The starting design was a 77-residue minibinder that rested its second and third helices against the target, phosphopantetheine adenylyltransferase. All structures and binding outcomes described here were predicted computationally, and none was measured in an experiment.

Target sequence: MPKVAVGGTFQYLHDGHARLIEKAFEIAGDGKVYIGLTSDEMLQKNHSIDNYENRRVRLLEYIDEMEIPKEKYEITRLNDPCGPTVEEDFDYIVVSPETYPVALKINRIREKKGKNPLEIVYVEYVMAEDGTPISSTRIAKGEIDRHGKMKRESQA

Starting binder sequence: SMSQAEIKAEVEKKRQEALKLIEELRNGVDAPKEERRKKFREINRIMGEVLEEFGDNEFGKKFLDEIRVLSEEALKQ

Predicted starting complex, target first:
């Protein structure tokens, strides 16, 4: 049964996050997804990002809306970027372009420990209407909604 | 410690190694999936070495950005 890792902050749970999560469950099939959710300490007190427990609750609700059973996944707190994947028997890691370097680092550490590399699965950015990636920063600034639809200043 | 010229040369050597594997992916679209995945894993291993040794250097950063995009495109073909 595949063990699939995916990590992130998951602020605003936009369509880019949805694609990442959906891919993780697709890869896992009958296996299990392990979602690493960044701790507040890792975020170095970024006040624009909700605290860990609020992000965790919204993530649970989001996955529930996807109709994915609770036994198919676990959410764990991450206090460092690599988490448990440097030591434990994971099969896949699902990454965005931003987290791709973390997967390379994990596999370098695993190689030095004599372990098989994780299979790295890329999920490309989901583009907003203007052809640039959906990001939490752009949503926070009010430029786009969580689906990448442009927000009109006056809605005229 | 390595000079900028020495770093550039070493990164270029690894770039040539990675590009060779990328070209093999492009030319082997009909190869067995595990054979193609093995080449992709080797490209990732090379990128991991560059990230570790030269990740803070501009030549290393440029290499990583370039090779990630090319390898992903090649694997999808």
């Amino acid at each position: 049964m595949p063990k699939v890792a995916v990590g992130g902050t998951f602020q605003y749970l936009h369509d880019g996050h949805a694609r990442l999560i959906e891919k993780a469950f697709e890869i896992a099939g009958d296996g299990k997804v392990y979602i690493g959710l960044t701790s507040d300490e890792m975020l170095q007190k970024n006040h624009s990002i909700d605290n860990y427990e609020n992000r965790r609750v919204r993530l649970l609700e989001y996955i529930d809306e996807m109709e994915i059973p609770k036994e198919k996944y676990e959410i764990t707190r991450l206090n460092d970027p690599c988490g448990p994947t440097v030591e434990e028997d994971f099969d896949y890691i699902v990454v965005s372009p931003e987290t791709y370097p973390v997967a390379l680092k994990i596999n370098r550490i695993r190689e030095k420990k004599g372990k098989n590399p994780l299979e790295i699965v890329y999920v490309e950015y989901v583009m907003a209407e203007d052809g640039t990636p959906i990001s939490s920063t752009r949503i926070a600034k009010g430029e786009i909604d969580r689906h990448g639809k442009m927000k009109r200043e006056s809605q005229a | 410690s390595m000079s900028q010229a020495e770093i550039k040369a070493e990164v270029e050597k690894k770039r040539q190694e990675a590009l060779k594997l990328i070209e093999e992916l492009r030319n082997g679209v009909d190869a067995p999936k595990e054979e193609r995945r093995k080449k992709f894993r080797e490209i990732n291993r090379i990128m991991g070495e560059v990230l570790e040794e030269f990740g803070d250097n501009e030549f290393g950063k440029k290499f990583l950005d370039e090779i990630r995009v090319l390898s992903e495109e090649a694997l999808k073909q």

On binder helix 2, Asn44, Met47 and Leu51 covered a largely nonpolar target patch formed by Tyr100, Pro101, Leu104 and Ile120. Around it, binder Arg41 paired with target Glu119, and binder Glu52 with target Arg108 and Lys112. From helix 3, Arg68 and Glu72 leaned on target Tyr122. Throughout, residues numbered up to 77 are the binder's and higher ones the target's. Each mutant was made from the best design so far, called the parent.

The complex between the target and the N44V, L51K mutant was predicted to be far weaker than the parent's. Asn44 had hydrogen-bonded to target Tyr100, and Leu51 had rested on Pro101 and Leu104. No reliable pose emerged, but valine cannot make that side-chain bond, and lysine probably suited the nonpolar patch poorly.

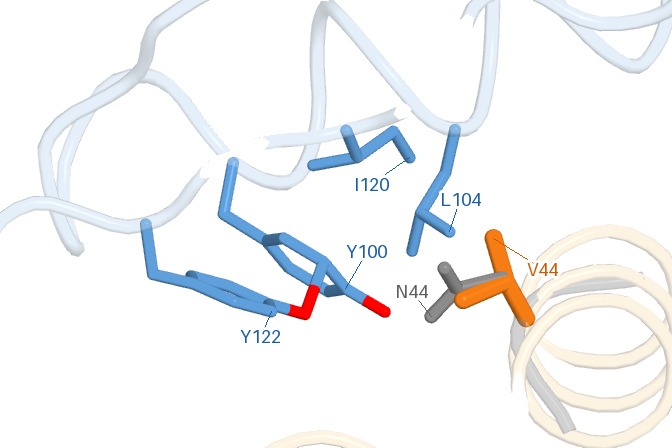
N44V on the parent's pose, with the old side chain gray, the new one orange, and target Tyr100, Leu104, Ile120 and Tyr122 blue. Only one of the repeated predictions is pictured each time, with dashes for its possible hydrogen bonds; a bond that most other predictions lack is treated as absent in the text.

As for M47Y with E52K, the binder ended up with far worse predicted binding. Met47 had lain against target Tyr100 and Leu104, while Glu52 had bridged Arg108 and Lys112. The mutant's placement was uncertain. Charge repulsion from the lysine or crowding by the tyrosine could have been responsible.

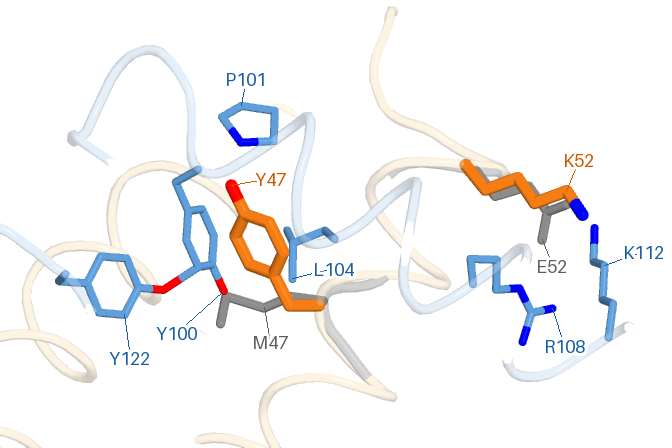
M47Y and E52K on the parent's pose, near target Tyr100, Leu104, Arg108 and Lys112.

Against the target, the N44M, E52K mutant performed far worse than the parent in the prediction. It found no dependable pose. The charge reversal again faced target Arg108 and Lys112, but methionine also removed the amide that had bonded to Tyr100, so neither edit could be blamed alone.

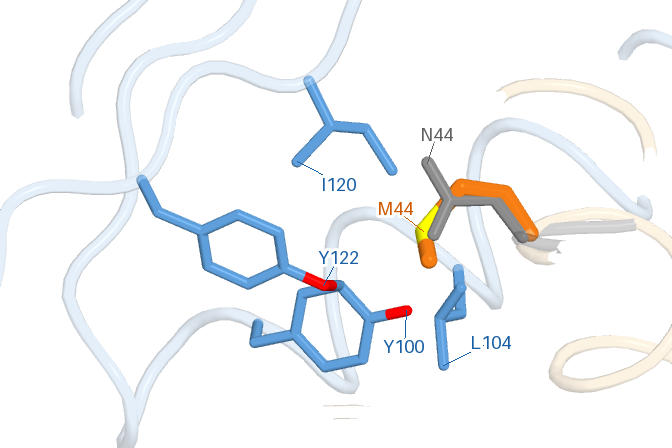
N44M on the parent's pose, among target Tyr100, Leu104, Ile120 and Tyr122.

Following R41L and G48V, the binder was expected to hold the target more tightly, and it became the parent. Leu41 traded the salt bridge with target Glu119 for packing against Glu111 and Pro117, and Val48 met Leu104, which glycine had only grazed. The binder shifted, bringing Arg37 to target Asn116 and Phe40 to Pro117, while Asn44 moved its hydrogen bond from Tyr100 to the Leu104 backbone. The new packing may have outweighed the lost charge pair.

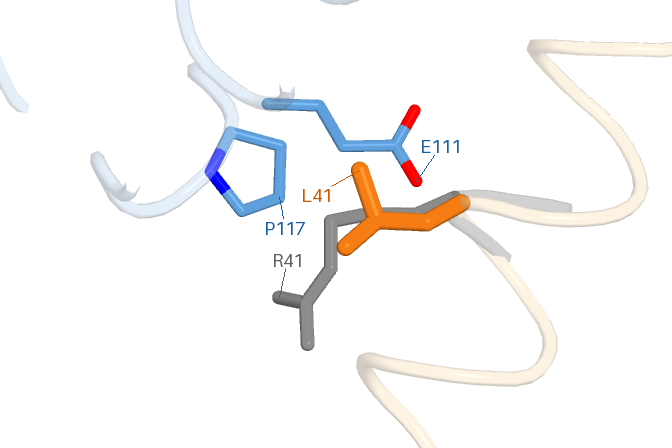
R41L beside target Glu111 and Pro117, with the earlier binder laid onto the mutant's pose.

Our model estimated that L51Y with R68L greatly diminished binding. Leu51 had touched target Pro101 and Lys105, and Arg68 had lain along Tyr100 and Tyr122. The new contacts could not be trusted, but tyrosine may have been too bulky, or leucine a poor substitute for arginine's long, flat-tipped side chain.

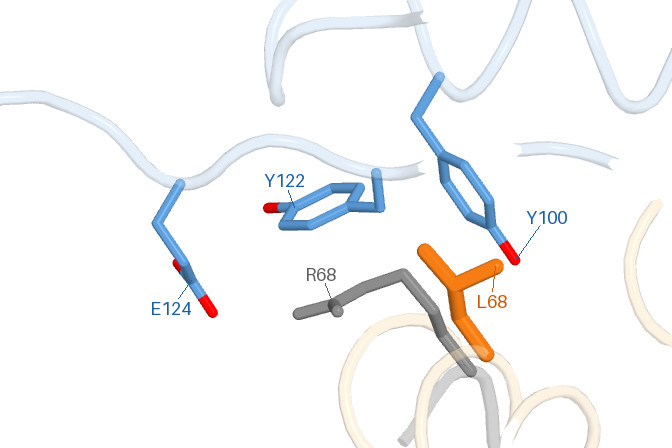
R68L on the parent's pose, near target Tyr100, Tyr122 and Glu124.

The complex with the L41Y, L64R mutant was modelled as less tight than the parent's. Tyr41 kept target Glu111 but lost Pro117. Arg64 reached Tyr100 and hydrogen-bonded to Tyr122, whereas leucine had only brushed Leu104. The binder moved and gained salt bridges, yet lost the Arg37 contact with Asn116, the Phe40 contact with Pro117 and the Asn44 bond to Leu104, which perhaps mattered more.

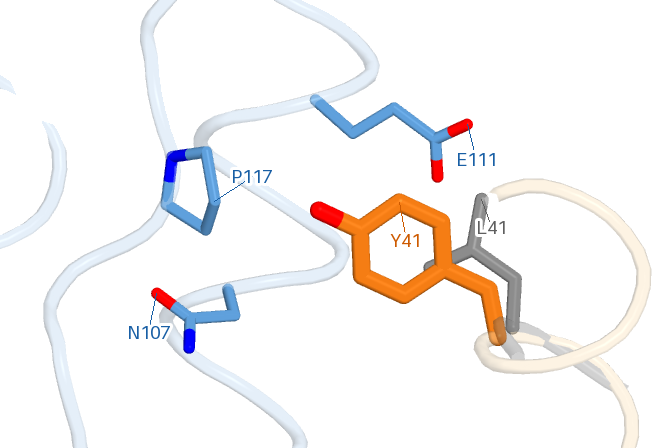
L41Y near target Asn107, Glu111 and Pro117, with the parent laid onto the mutant's pose.

As for F40Y with R45T, computed binding ended up far worse. Phe40 had packed against target Pro117, whereas Tyr40 merely skimmed Ile120. Thr45 removed a positive charge near target Arg108, but also gave up arginine's packing there and its salt bridge to Glu111. Any relief from repulsion apparently fell short of the losses.

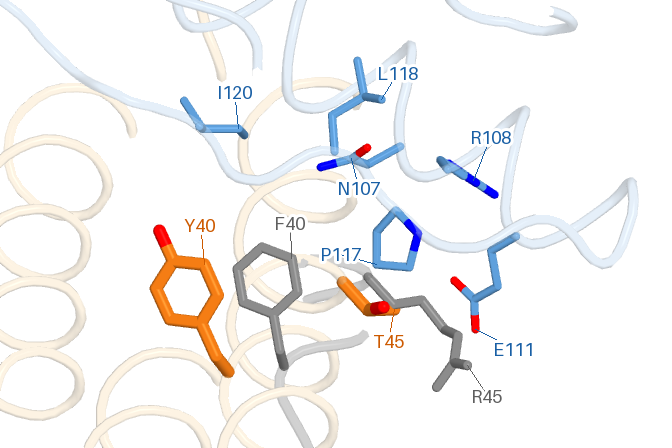
F40Y and R45T near target Arg108, Glu111, Pro117 and Ile120.

Against the target, the M47I, L51S mutant was predicted to perform far worse than the parent. It could not be placed reliably. Met47 and Leu51 had covered target Tyr100, Pro101, Leu104 and Lys105, a surface that branched isoleucine and small, polar serine probably fitted less well.

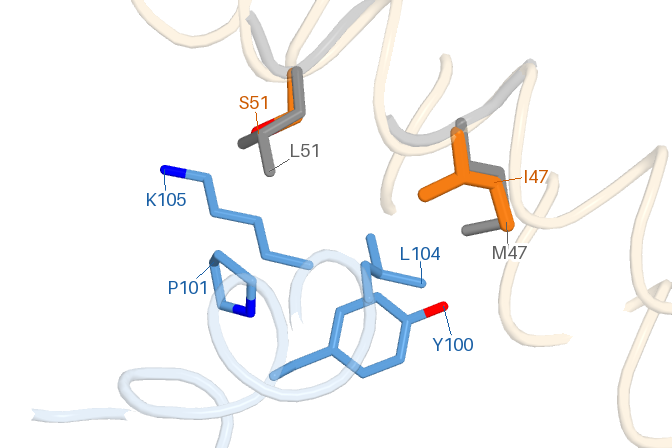
M47I and L51S on the parent's pose, facing target Tyr100, Pro101, Leu104 and Lys105.

Following R37V and R68Q, the binder was expected to bind much less tightly. Arg37 had reached target Asn116 and Pro117, and Arg68 the two tyrosines. The pose was now unresolved, possibly because shorter, neutral side chains loosened two separate parts of the interface.

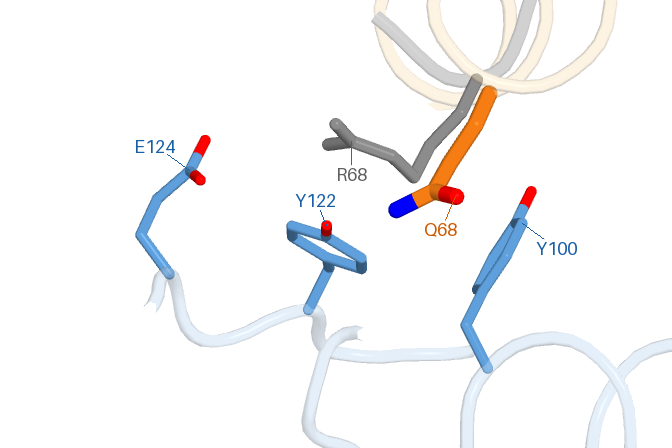
R68Q on the parent's pose, beside target Tyr100, Tyr122 and Glu124.

Our model estimated that V29P with V48G boosted binding, and this mutant became the parent. Restoring glycine gave up valine's packing on target Leu104, which Leu51 took over. Arg45 settled against Glu111 and Arg37 moved from Asn116 to Glu119, while Phe40 left Pro117 and Leu41 left Glu111. Position 29, in a loop, made no lasting target contact before or after. Proline may have stiffened that loop, or glycine may have let helix 2 seat better.

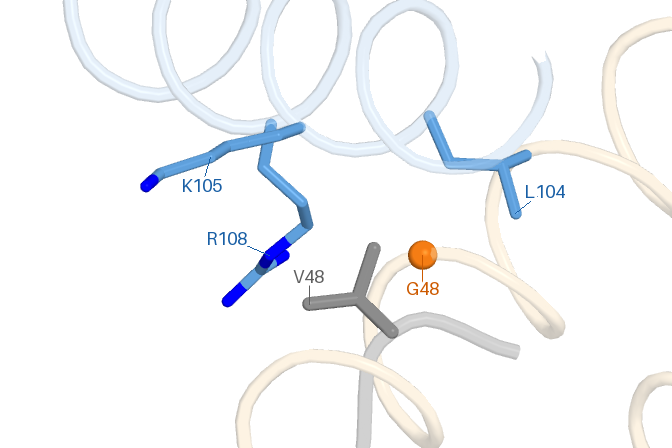
V48G opposite target Leu104, Lys105 and Arg108.

The complex with the R68H, E72R mutant was predicted to be about as tight as the parent's, and the edits were not kept. His68 still lay against both target tyrosines but lost arginine's hydrogen bond to Tyr122 and its salt bridge to Glu124. Arg72 stayed on Tyr122 and picked up Glu124, plausibly compensating.

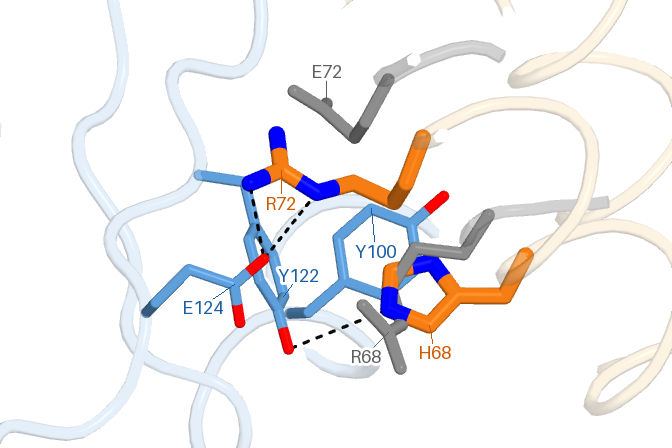
R68H and E72R with target Tyr100, Tyr122 and Glu124.

As for R68P with E72N, the binder ended up binding worse in the model. Asn72 preserved the contact with target Tyr122, but Pro68 held only Tyr100, losing Tyr122 and Glu124. Binder Arg45 also let go of Glu111. Proline lacks a backbone hydrogen-bond donor and may have strained helix 3.

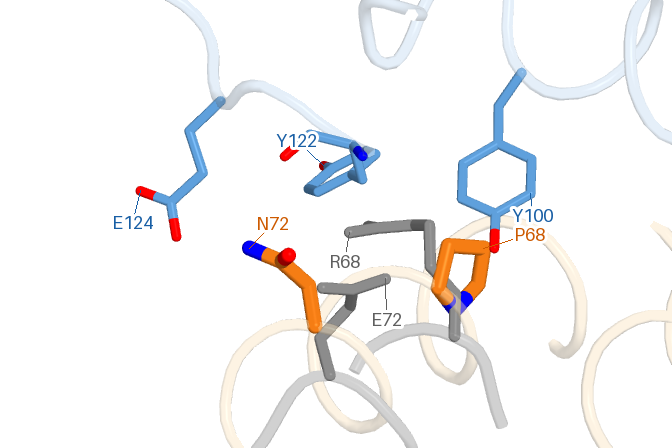
R68P and E72N with target Tyr100, Tyr122 and Glu124.

Against the target, the L51A, E52I mutant fared far worse than the parent in the calculation. Ala51 still touched target Pro101 and Leu104 and added Lys105. Ile52 lay against Lys105 and Arg108 but could form neither of glutamate's salt bridges, and binder Met47 lost Tyr100. The new packing seemingly could not replace paired charges and leucine's bulk.

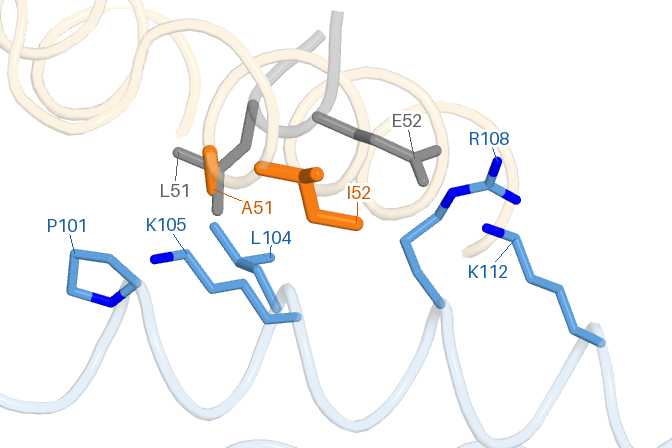
L51A and E52I near target Pro101, Leu104, Lys105, Arg108 and Lys112.

Following R45K and G48M, the binder was expected to grip the target far less tightly. Arg45 had paired with target Glu111, and Gly48 had sat just against Leu104 and Arg108. No convincing pose resulted. Methionine may have crowded that space, although lysine might also have failed to mimic arginine.

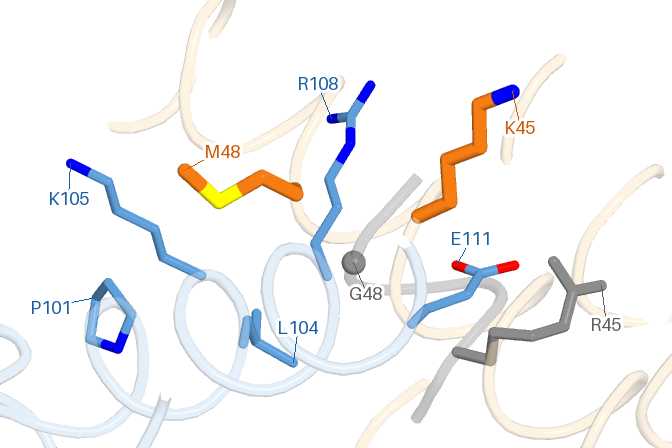
R45K and G48M near target Leu104, Arg108 and Glu111.

Our model estimated that M47A with G48L sharply diminished binding. Ala47 kept target Leu104 but lost Tyr100. Leu48 pressed on Leu104 and Arg108, while binder Glu52 lost its bridge to Lys112 and Arg45 its packing on Glu111. Filling the gap at 48 may have displaced useful neighbours.

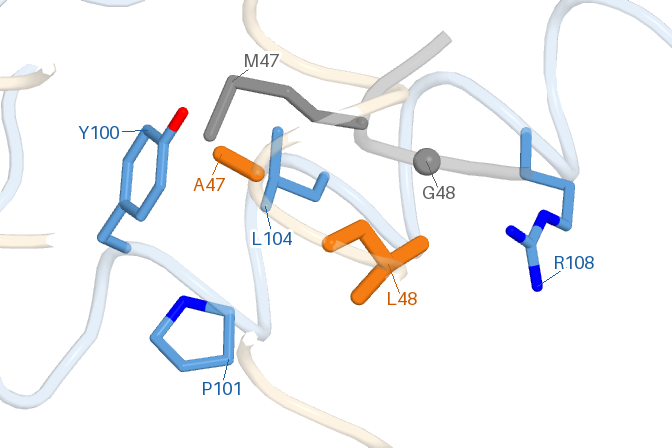
M47A and G48L facing target Tyr100, Pro101, Leu104 and Arg108.

The complex with the E52D, L64M mutant was computed to be weaker than the parent's. Asp52 kept the salt bridge to target Arg108 but lost the packing there and the bridge to Lys112. Met64, like leucine, scarcely reached Leu104. Aspartate is one carbon shorter than glutamate, suggesting that reach mattered as well as charge.

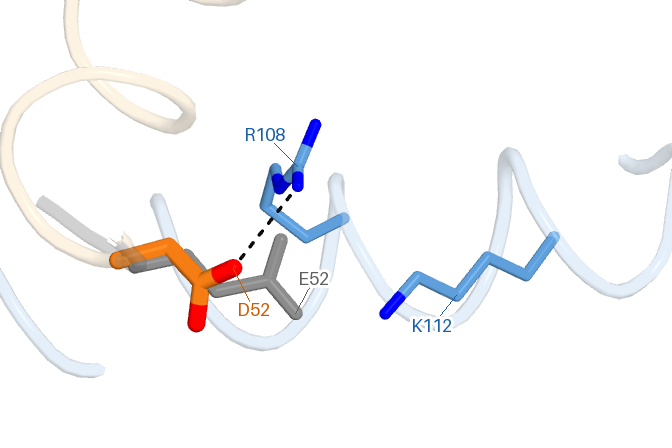
E52D beside target Arg108 and Lys112.

As for R45N with M47V, predicted binding ended up far worse. Arg45 had extended to target Glu111, and Met47 to Tyr100 and Leu104. The mutant had no well-defined placement, but both replacements were shorter and may have fallen short of those partners.

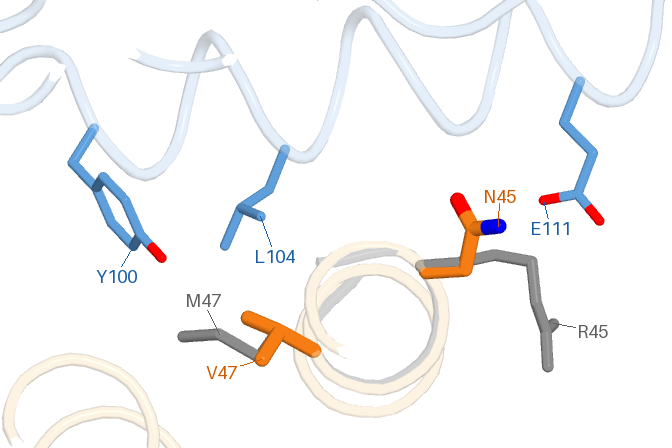
R45N and M47V on the parent's pose, near target Tyr100, Leu104 and Glu111.

Against the target, the E49D, R68D mutant was predicted to do far worse than the parent. Glu49 had hardly engaged target Arg108, whereas Arg68 had held Tyr100, Tyr122 and Glu124. With no trustworthy pose, repulsion between Asp68 and Glu124 remained only a plausible explanation.

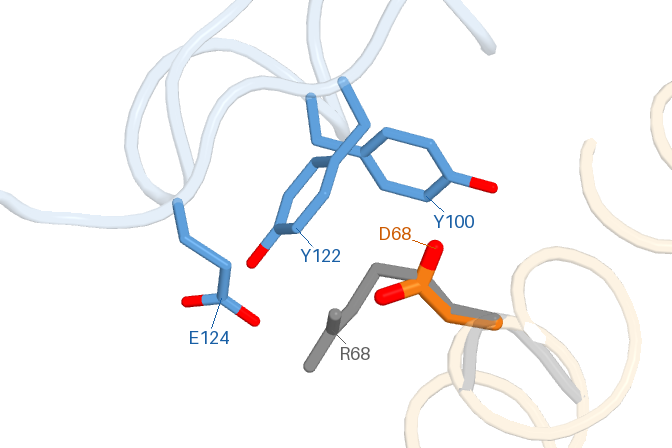
R68D on the parent's pose, facing target Tyr100, Tyr122 and Glu124.

Following E49I and L75K, the binder was expected to bind more tightly, and both edits were kept. Ile49 packed against target Arg108, which glutamate had only brushed. Lys75 hydrogen-bonded to the backbone of target Ile120, whereas leucine had made no persistent contact. Either edit could have helped by extending the interface at its edge.

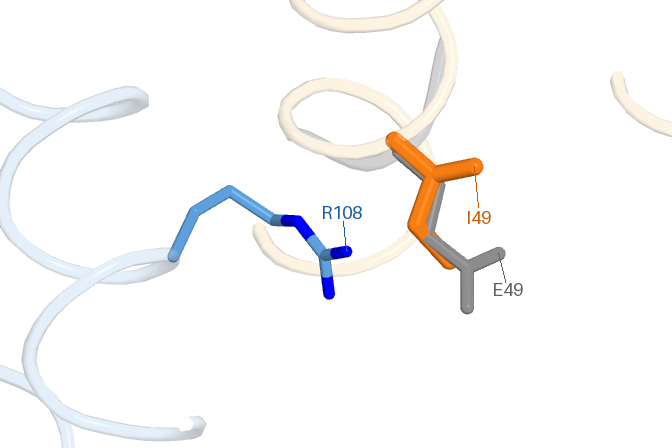
E49I beside target Arg108.

That mutant was the best design overall, with a confidently modelled interface and far better predicted binding than the start. It carried V29P, R41L, E49I and L75K.

Final binder sequence: SMSQAEIKAEVEKKRQEALKLIEELRNGPDAPKEERRKKFLEINRIMGIVLEEFGDNEFGKKFLDEIRVLSEEAKKQ

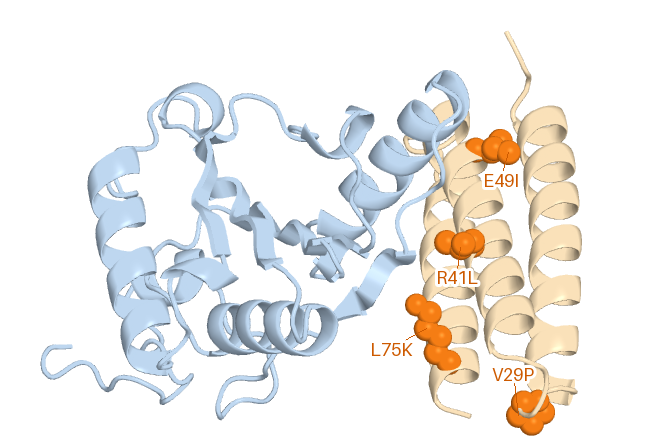
The final complex, with the target pale blue, the binder pale orange and the side chains that differ from the start as orange spheres.

For this target, the predictions favored a nonpolar centre, with binder Met47 and Leu51 covering target Tyr100, Pro101 and Leu104, Asn44 alongside, and little or no side chain at 48. Around it they favored long, charged residues: Glu52 for target Arg108 and Lys112, Arg45 for Glu111, and Arg68 across Tyr100 and Tyr122, where histidine was tolerated together with Arg72. At the edges they favored Leu41 on target Pro117, Ile49 on Arg108 and Lys75 donating a hydrogen bond to the Ile120 backbone. They disfavored mutants that replaced Met47 or Leu51, put leucine or methionine at 48, shortened Glu52 or removed its negative charge, or placed proline or aspartate at 68. Because the edits came in pairs, each single-position preference remained an inference.